# A nanobody against a TetR family regulator

The target, a TetR family transcriptional regulator from Actinomycetes (possibly one domain of it): MTPGRRGLQPRKQPRQARAELTKQRILTAAAHVFAEYGYAAGTTNRIAERARISIGSLYQYYPNKDAILAELLIRHLAREGA

The starting nanobody: QVQLQESGGGLVQPGGSLRLSCAASGSSIRFPMEGWYRQDPGKGRELVALIYEDGTTYYAGSVKGRFTISRDNAKNTVYLEMSSLKPEDTAVYYCNALRFLRGGGFRTFWGQGTQVTVSS

Backbone model:
């Protein structure tokens, strides 16, 4: 990946890039599901369906919707700090 | 318009206890997630604890077992009970709440912060 050396932007490996794209699909789908159904009714099944992935695949990245929401917040706060 | 107001900070001795409060006004709607963060001068805000709409909680490793987050829905108030305080817990503590927006986005709200100082 990106030359793990100082002064150069680290470049993600192809596997890491694909995983990041899948995480982004999950997060985007989750935000829409939570907005549409509310958090309580925004189930991981609904998120997986909207992201067009299996529920098993979703669980490879996040154990539950609380973890998904925490990641949404973390990325949001990182963008505010930038 | 949602406003968050922290209170309960102060000066305590090591090993002491404090309870922080975060009162929300301008909304009776439950937030999907609320939390406490803390910030040392010159550094970014560090996550301390989260509480989710269903009551599930999360704690940073540095405070687990010593801090407890809870919520009183009738008062629209989130608490952080801090015990066994250490000098490294000294920081400005901020509460935060999240609300989803139509179209898949969300907005966060921050309080103004309350100072906690742990010093002998």
């Amino acid at each position: 990946m990106t030359p793990g050396r100082r002064g150069l932007q680290p470049r993600k490996q192809p596997r890491q890039a694909r995983a990041e794209l899948t995480k982004q699909r999950i997060l985007t789908a989750a935000a829409h599901v939570f907005a549409e159904y509310g958090y309580a009714a925004g189930t991981t099944n609904r998120i997986a369906e909207r992201a067009r992935i299996s529920i098993g695949s979703l669980y490879q990245y996040y154990p539950n919707k609380d973890a998904i929401l925490a990641e949404l917040l973390i990325r949001h706060l990182a963008r505010e700090g930038a | 318009q949602v406003q968050l107001q922290e209170s309960g900070g102060g000066l305590v001795q090591p090993g002491g206890s404090l309870r922080l409060s975060c009162a929300a006004s301008g909304s009776s709607i439950r937030f999907p997630m609320e939390g406490w963060y803390r910030q040392d001068p010159g550094k970014g805000r560090e996550l301390v604890a989260l509480i989710y709409e269903d009551g599930t909680t999360y704690y940073a490793g540095s405070v687990k077992g010593r801090f407890t987050i809870s919520r009183d829905n009738a008062k629209n108030t989130v608490y952080l009970e801090m015990s066994s305080l250490k000098p490294e817990d000294t920081a400005v503590y901020y509460c935060n709440a999240l609300r989803f927006l139509r179209g898949g986005g969300f907005r966060t709200f921050w309080g103004q912060g309350t100072q906690v100082t742990v010093s002998s």

The site is a helical surface of the target with a hydrophobic middle, including F34, L69, L72, L73 and L77, bordered by more polar residues such as Y39, D66, H76 and E80. The nanobody approaches it with all three CDRs and with framework residues Y37 and W110, which lie against target L77. Numbering runs sequentially along each chain and follows no antibody scheme.

Every structure and effect described here comes from computation, and none is measured. Each step applies one or two swaps to the parent sequence, meaning the best design up to that point.

## CDR3 and the hydrophobic face

Step 1 is F106L, in CDR3. With this swap, the nanobody is predicted to outperform the parent sequence by a wide margin. The phenylalanine rests against target L72 and H76, and the leucine keeps both partners, while binder F100 gains a contact with target A31. A smaller, more flexible hydrophobic side chain probably lets the loop settle more closely onto the helices. F106L is carried forward.

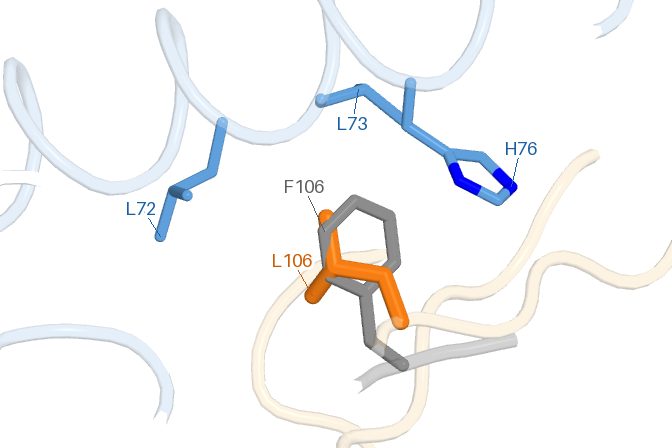
F106L beside target L72, L73 and H76, with the old side chain in gray, the new one in orange and target residues in blue. Dashes in these pictures mark polar contacts in a single prediction; the description keeps to bonds found in a majority of the models.

Step 2 combines F100Y and G103T, both in CDR3. This variant is a far weaker predicted binder than the parent sequence, and it has no reliable modelled position on the target. In the parent, F100 sits among target A31, F34, A35, L69 and L72, and the backbone of G103 hydrogen bonds to target H32. A hydroxyl may be hard to bury in that nonpolar pocket, and threonine may restrict a turn that glycine allows. Either could be responsible, and neither is kept.

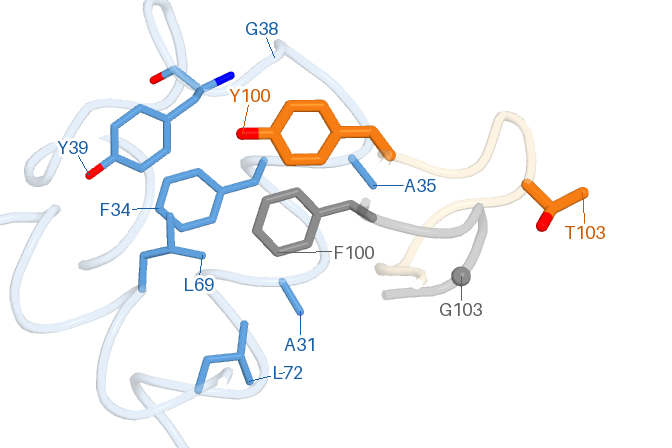
F100Y and G103T, with target A31, F34, A35, Y39, L69 and L72.

Step 3 pairs T56I in CDR2 with F100Q. The prediction classes the pair as strongly affinity-reducing, with no dependable binding arrangement. Binder T56 only grazes target D66, whereas F100 fills the nonpolar pocket. Exchanging that ring for a polar amide is the likelier cause, although the two effects cannot be separated. Both swaps are dropped.

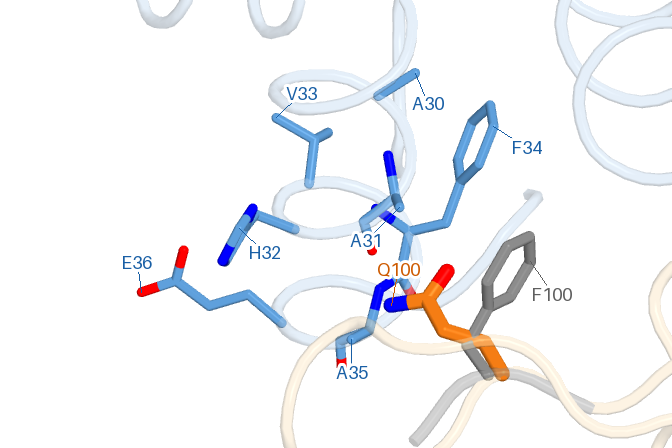
F100Q laid onto the parent's pose, near target A31, H32, F34 and A35.

Step 4 introduces M33F in CDR1 and G104D in CDR3. With these in place, the parent sequence is expected to remain much the better binder, and the variant cannot be placed with confidence. Binder M33 lies on target L69 and L73, where a rigid ring may be too bulky. G104 skims target A31 and H32, so aspartate would add both volume and charge close to the helix. The parent stays unchanged.

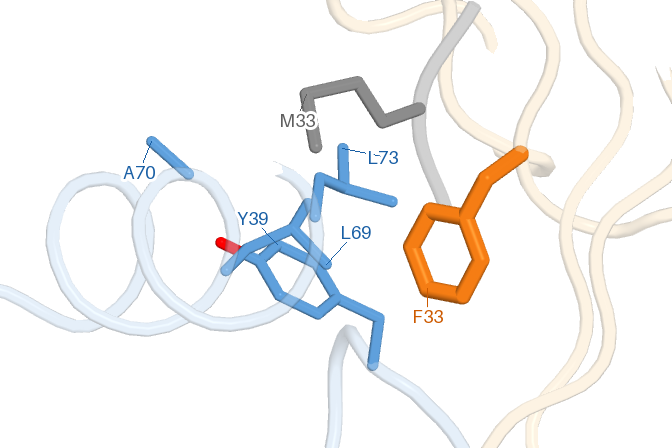
M33F facing target Y39, L69, A70 and L73.

Step 5 is L106W alone. The result is a far weaker predicted binder, again without a trustworthy pose. The leucine it replaces nestles against target L72 and H76. Leucine does better here than phenylalanine, and tryptophan does far worse than leucine, which suggests limited room for a large ring. L106 is retained.

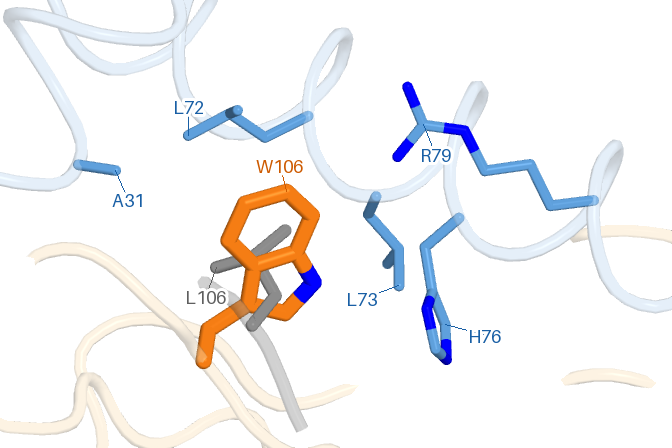
L106W among target A31, L72, L73, H76 and R79.

## The flanks and floor of the patch

Step 6 joins P32W in CDR1 to T108R in CDR3. The computed effect is a large loss of affinity, and no convincing complex forms. In the parent sequence, P32 leans on target Y39, while T108 touches target H76 and hydrogen bonds to E80. Arginine could in principle pair with that glutamate, but it is much longer than threonine, and tryptophan adds bulk while removing proline's backbone constraint. Either flank may be disturbed, and both swaps are discarded.

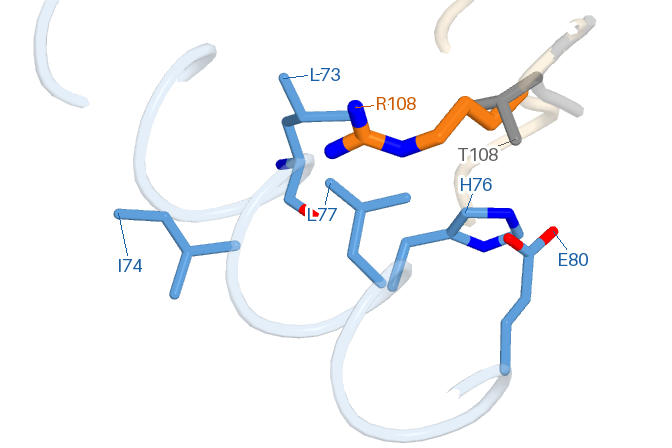
T108R laid onto the parent's pose, near target L73, H76, L77 and E80.

Step 7 makes two CDR3 swaps, L98S and F100Y. The parent sequence is predicted to bind far better than this variant, whose placement is uncertain. Binder L98 covers target L69 and L73, next to the pocket that holds F100. Serine would leave those leucines less covered, and tyrosine would bring a second hydroxyl to the same greasy surface. Neither is carried forward.

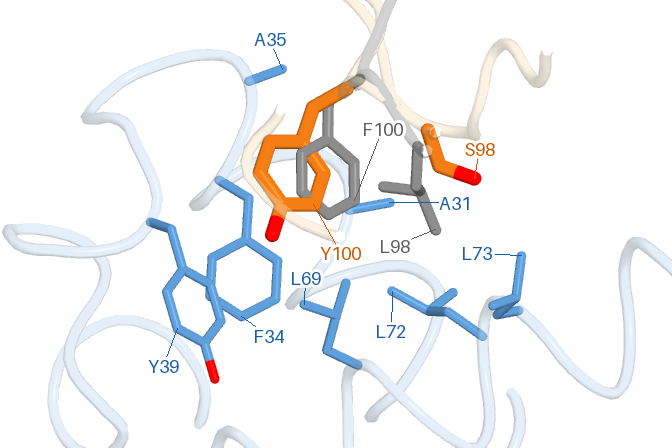
L98S and F100Y, with target A31, F34, A35, L69, L72 and L73.

Step 8 tries F100L with G104S. The nanobody bearing both is a much weaker predicted binder and has no well-defined pose. Leucine keeps position 100 hydrophobic, but may not span the pocket from target A31 to L72 as the ring does. Serine adds a side chain where G104 passes close to target A31 and H32. Even these fairly mild swaps fail together, with the share of each unknown, and the parent sequence stands.

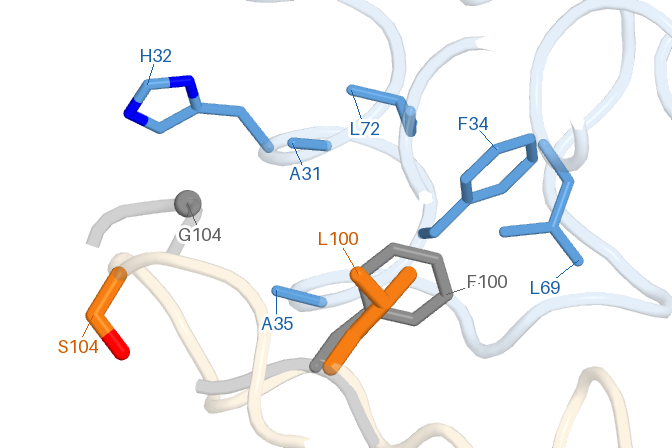
F100L and G104S laid onto the parent's pose, near target A31, H32, F34, A35, L69 and L72.

Step 9 brings together P32L and L106I. The pair is modelled as strongly affinity-reducing and yields no credible docked structure. The parent's P32 meets target Y39, and its L106 meets target L72 and H76. Isoleucine branches nearer the backbone than leucine and may fit differently, but the loss of proline could equally explain the result. Both are set aside.

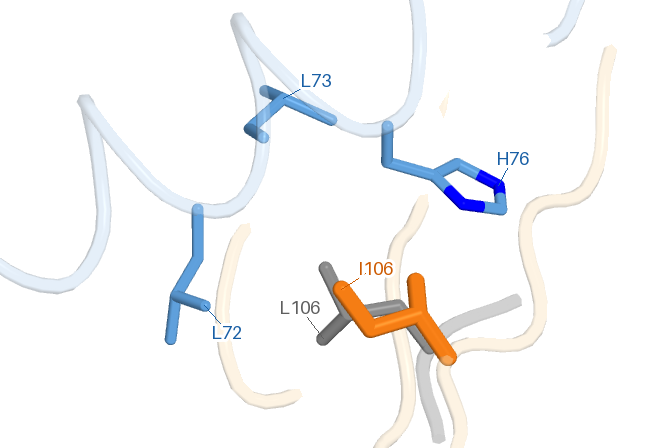
L106I next to target L72, L73 and H76.

## CDR2 and the surface around target L69

Step 10 is Y52I, in CDR2. With this swap, the parent sequence is expected to stay the better binder. The tyrosine lies against target Y39, D66 and L69 and hydrogen bonds to the backbone of D66. Isoleucine still reaches Y39 and L69, but loses both the packing and the hydrogen bond at D66, probably because it is shorter and has no hydroxyl. Y52 is kept.

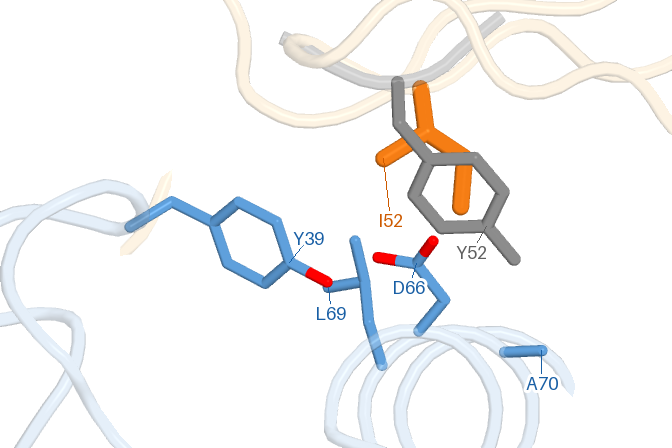
Y52I with target Y39, D66, L69 and A70.

Step 11 combines M33L in CDR1 and L101N in CDR3. This variant is a stronger predicted binder than the parent sequence. Leucine at 33 takes over methionine's contacts with target L69 and L73, and position 101 only brushes target A35 before and after. Binder Y52 also loses its contact with target Y39, so the contacts do not explain the gain. Leucine may fit more snugly, or asparagine may suit a largely exposed position. Both swaps enter the parent sequence.

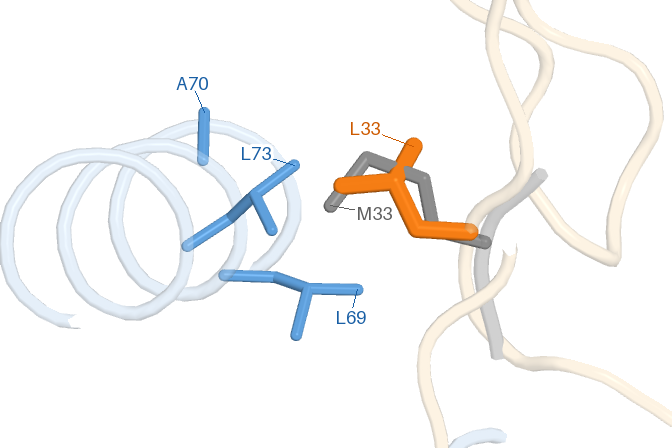
M33L against target L69, A70 and L73.

Step 12 pairs E53W in CDR2 with G104Y in CDR3. The predicted effect is a steep fall in affinity, with no reliable pose. Binder E53 rests on target Y39, and G104 lies just off target A31, H32 and A35. Large aromatic groups could add contact if there were room, but one or both may instead push the loops away from the surface. Neither is adopted.

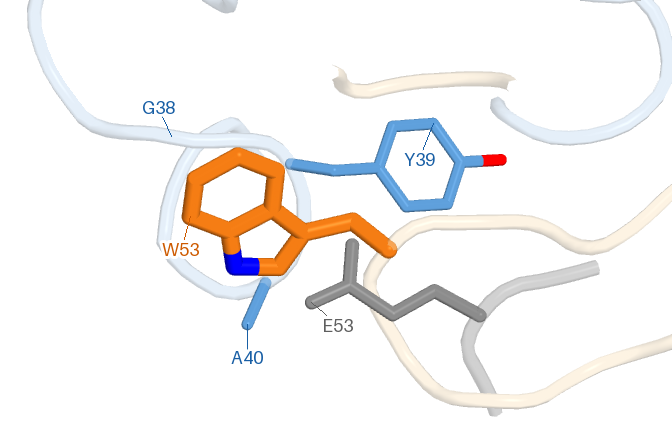
E53W beside target G38, Y39 and A40.

Step 13 is L98R with F100Y. If both go in, the parent sequence is predicted to be the better binder by far, and the variant finds no convincing seat on the target. Arginine puts a charge where L98 covers target L69 and L73, a costly place to bury one. F100Y has now appeared in three failing pairs, which casts suspicion on its hydroxyl, but always with a partner that could do harm itself. The parent is unchanged.

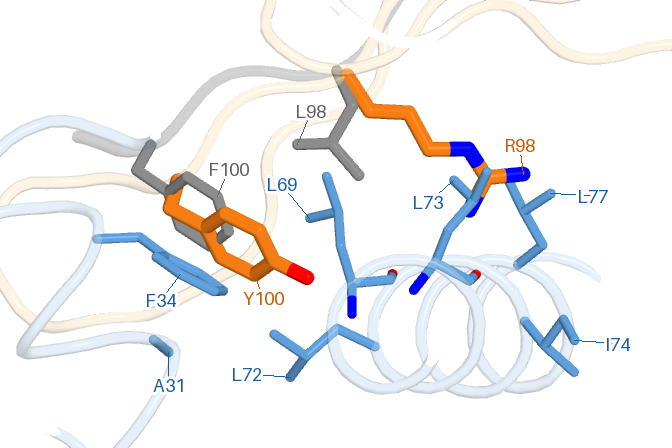
L98R and F100Y laid onto the parent's pose, near target A31, F34, L69, L72 and L73.

## The rim of the interface

Step 14 is Y52F. This nanobody is predicted to bind about as well as the parent sequence. Phenylalanine gives up the hydrogen bond to the backbone of target D66, yet still lies against D66 and L69. Taken with Y52I, this suggests that the ring's reach and packing matter more than the hydroxyl. With no gain from the swap, tyrosine stays.

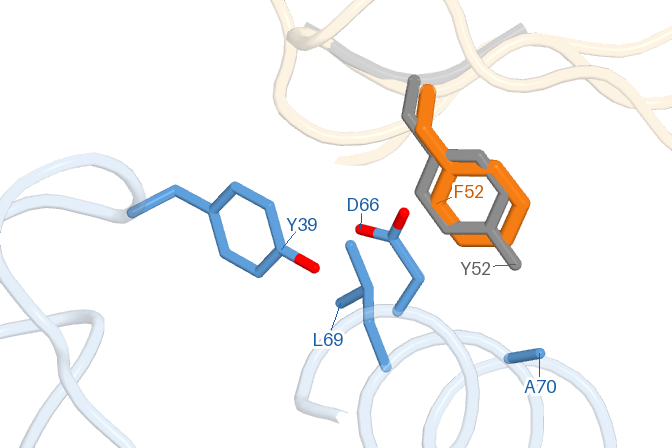
Y52F near target Y39, D66, L69 and A70.

Step 15 is S28A, in CDR1. The prediction classes it as affinity-neutral. Neither serine nor alanine makes a lasting contact with the target, so a small change here has little to act on. The parent sequence keeps S28.

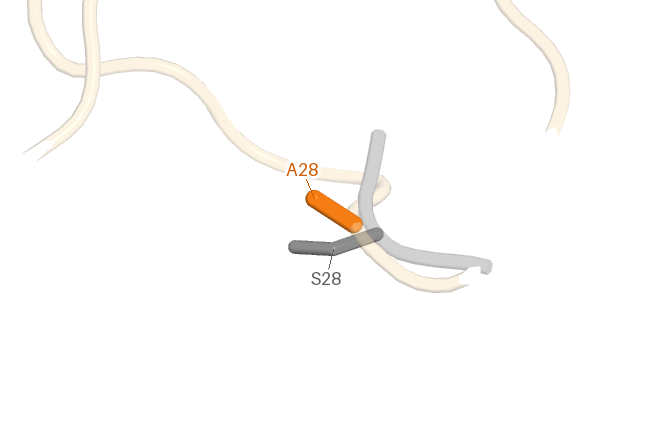
S28A, with no target residue close enough to be drawn.

Step 16 combines D54N in CDR2 and N101I in CDR3. With both swaps, the nanobody is expected to roughly match the parent sequence. Binder D54 sits near target D66, a like charge, and asparagine removes that repulsion while making only a glancing contact. Position 101 still just grazes target A35, and the backbone hydrogen bond from binder G103 to target H32 disappears. The effects may be small or may cancel, and neither swap is kept.

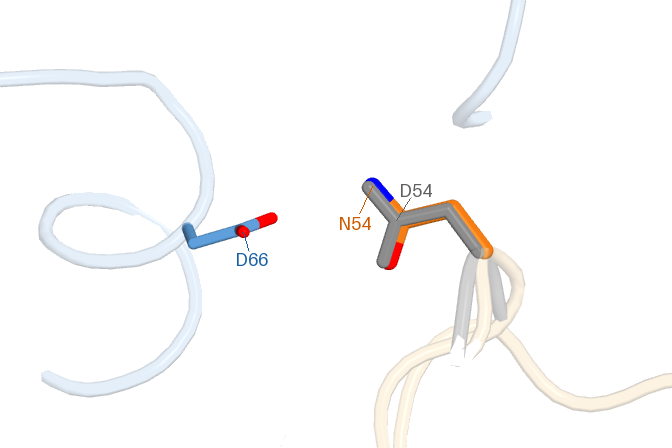
D54N near target D66.

Step 17 makes two CDR2 swaps, D54G and T56G. The variant is a stronger predicted binder than the parent sequence. Glycine at 54 removes the negative charge near target D66 and has no lasting contact of its own, while position 56 stays in light touch with D66. Relief of repulsion may help, but D54N also removes the charge and brings no net gain in its pair. Smaller residues or a freer turn may therefore contribute too. Both swaps are carried forward, with neither credited alone.

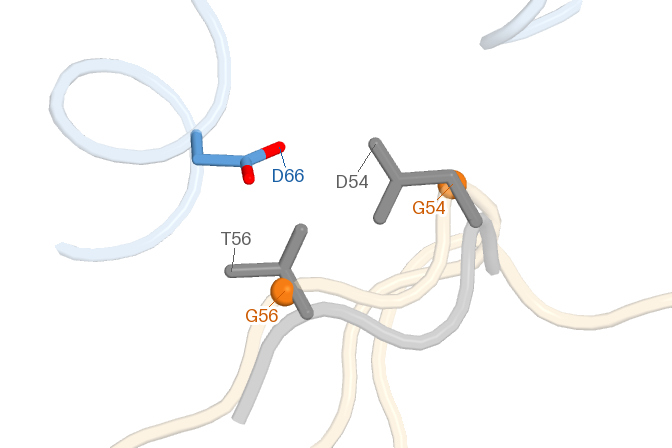
D54G and T56G near target D66.

## What the target asks of a binder

The best design overall carries M33L, D54G, T56G, L101N and F106L. It is predicted to bind far better than the starting nanobody, and its interface is modelled with confidence.

Its sequence: QVQLQESGGGLVQPGGSLRLSCAASGSSIRFPLEGWYRQDPGKGRELVALIYEGGGTYYAGSVKGRFTISRDNAKNTVYLEMSSLKPEDTAVYYCNALRFNRGGGLRTFWGQGTQVTVSS

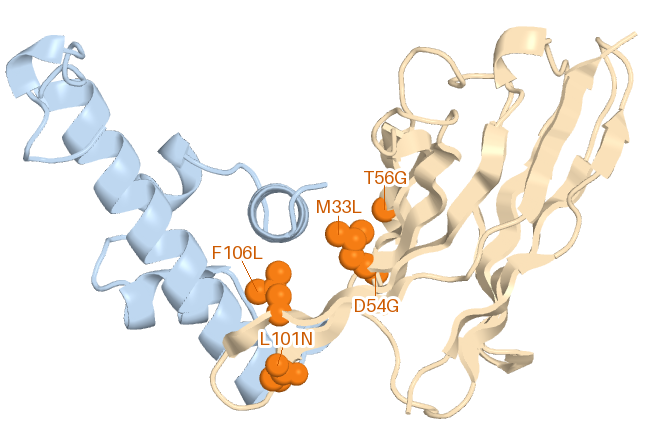
The whole final complex, with the target in pale blue, the binder in pale orange and the side chains that differ from the start as orange spheres.

The predictions favor close-fitting nonpolar side chains over the middle of the site. Binder L33 and L98 cover target L69 and L73, and F100 occupies the pocket lined by target A31, F34, A35, L69 and L72. Every variant that replaces L98 or F100 fares far worse, though each carries a second swap. The clearest single preference is at binder position 106, where leucine suits target L72 and H76 much better than phenylalanine or tryptophan.

Around that core, the predictions favor an aromatic ring at binder position 52, against target D66 and L69, with the hydroxyl optional. The neighbouring turn does best with glycines at 54 and 56, leaving no acid at 54 to face target D66. The best design also retains P32 and E53 on target Y39, T108 on target H76, and the untested Y37 and W110 on target L77. Its G103 hydrogen bonds through the backbone to target H32, and G104 stays small beside that helix. Binder positions 28 and 101 appear more tolerant.

The predictions argue against a large ring at binder position 106 and a short branched side chain at 52. Less certainly, because the evidence comes from paired swaps, they also disfavor polar or charged groups at 98 and 100, side chains at 103 and 104, and extra bulk at 32, 33, 53 and 108.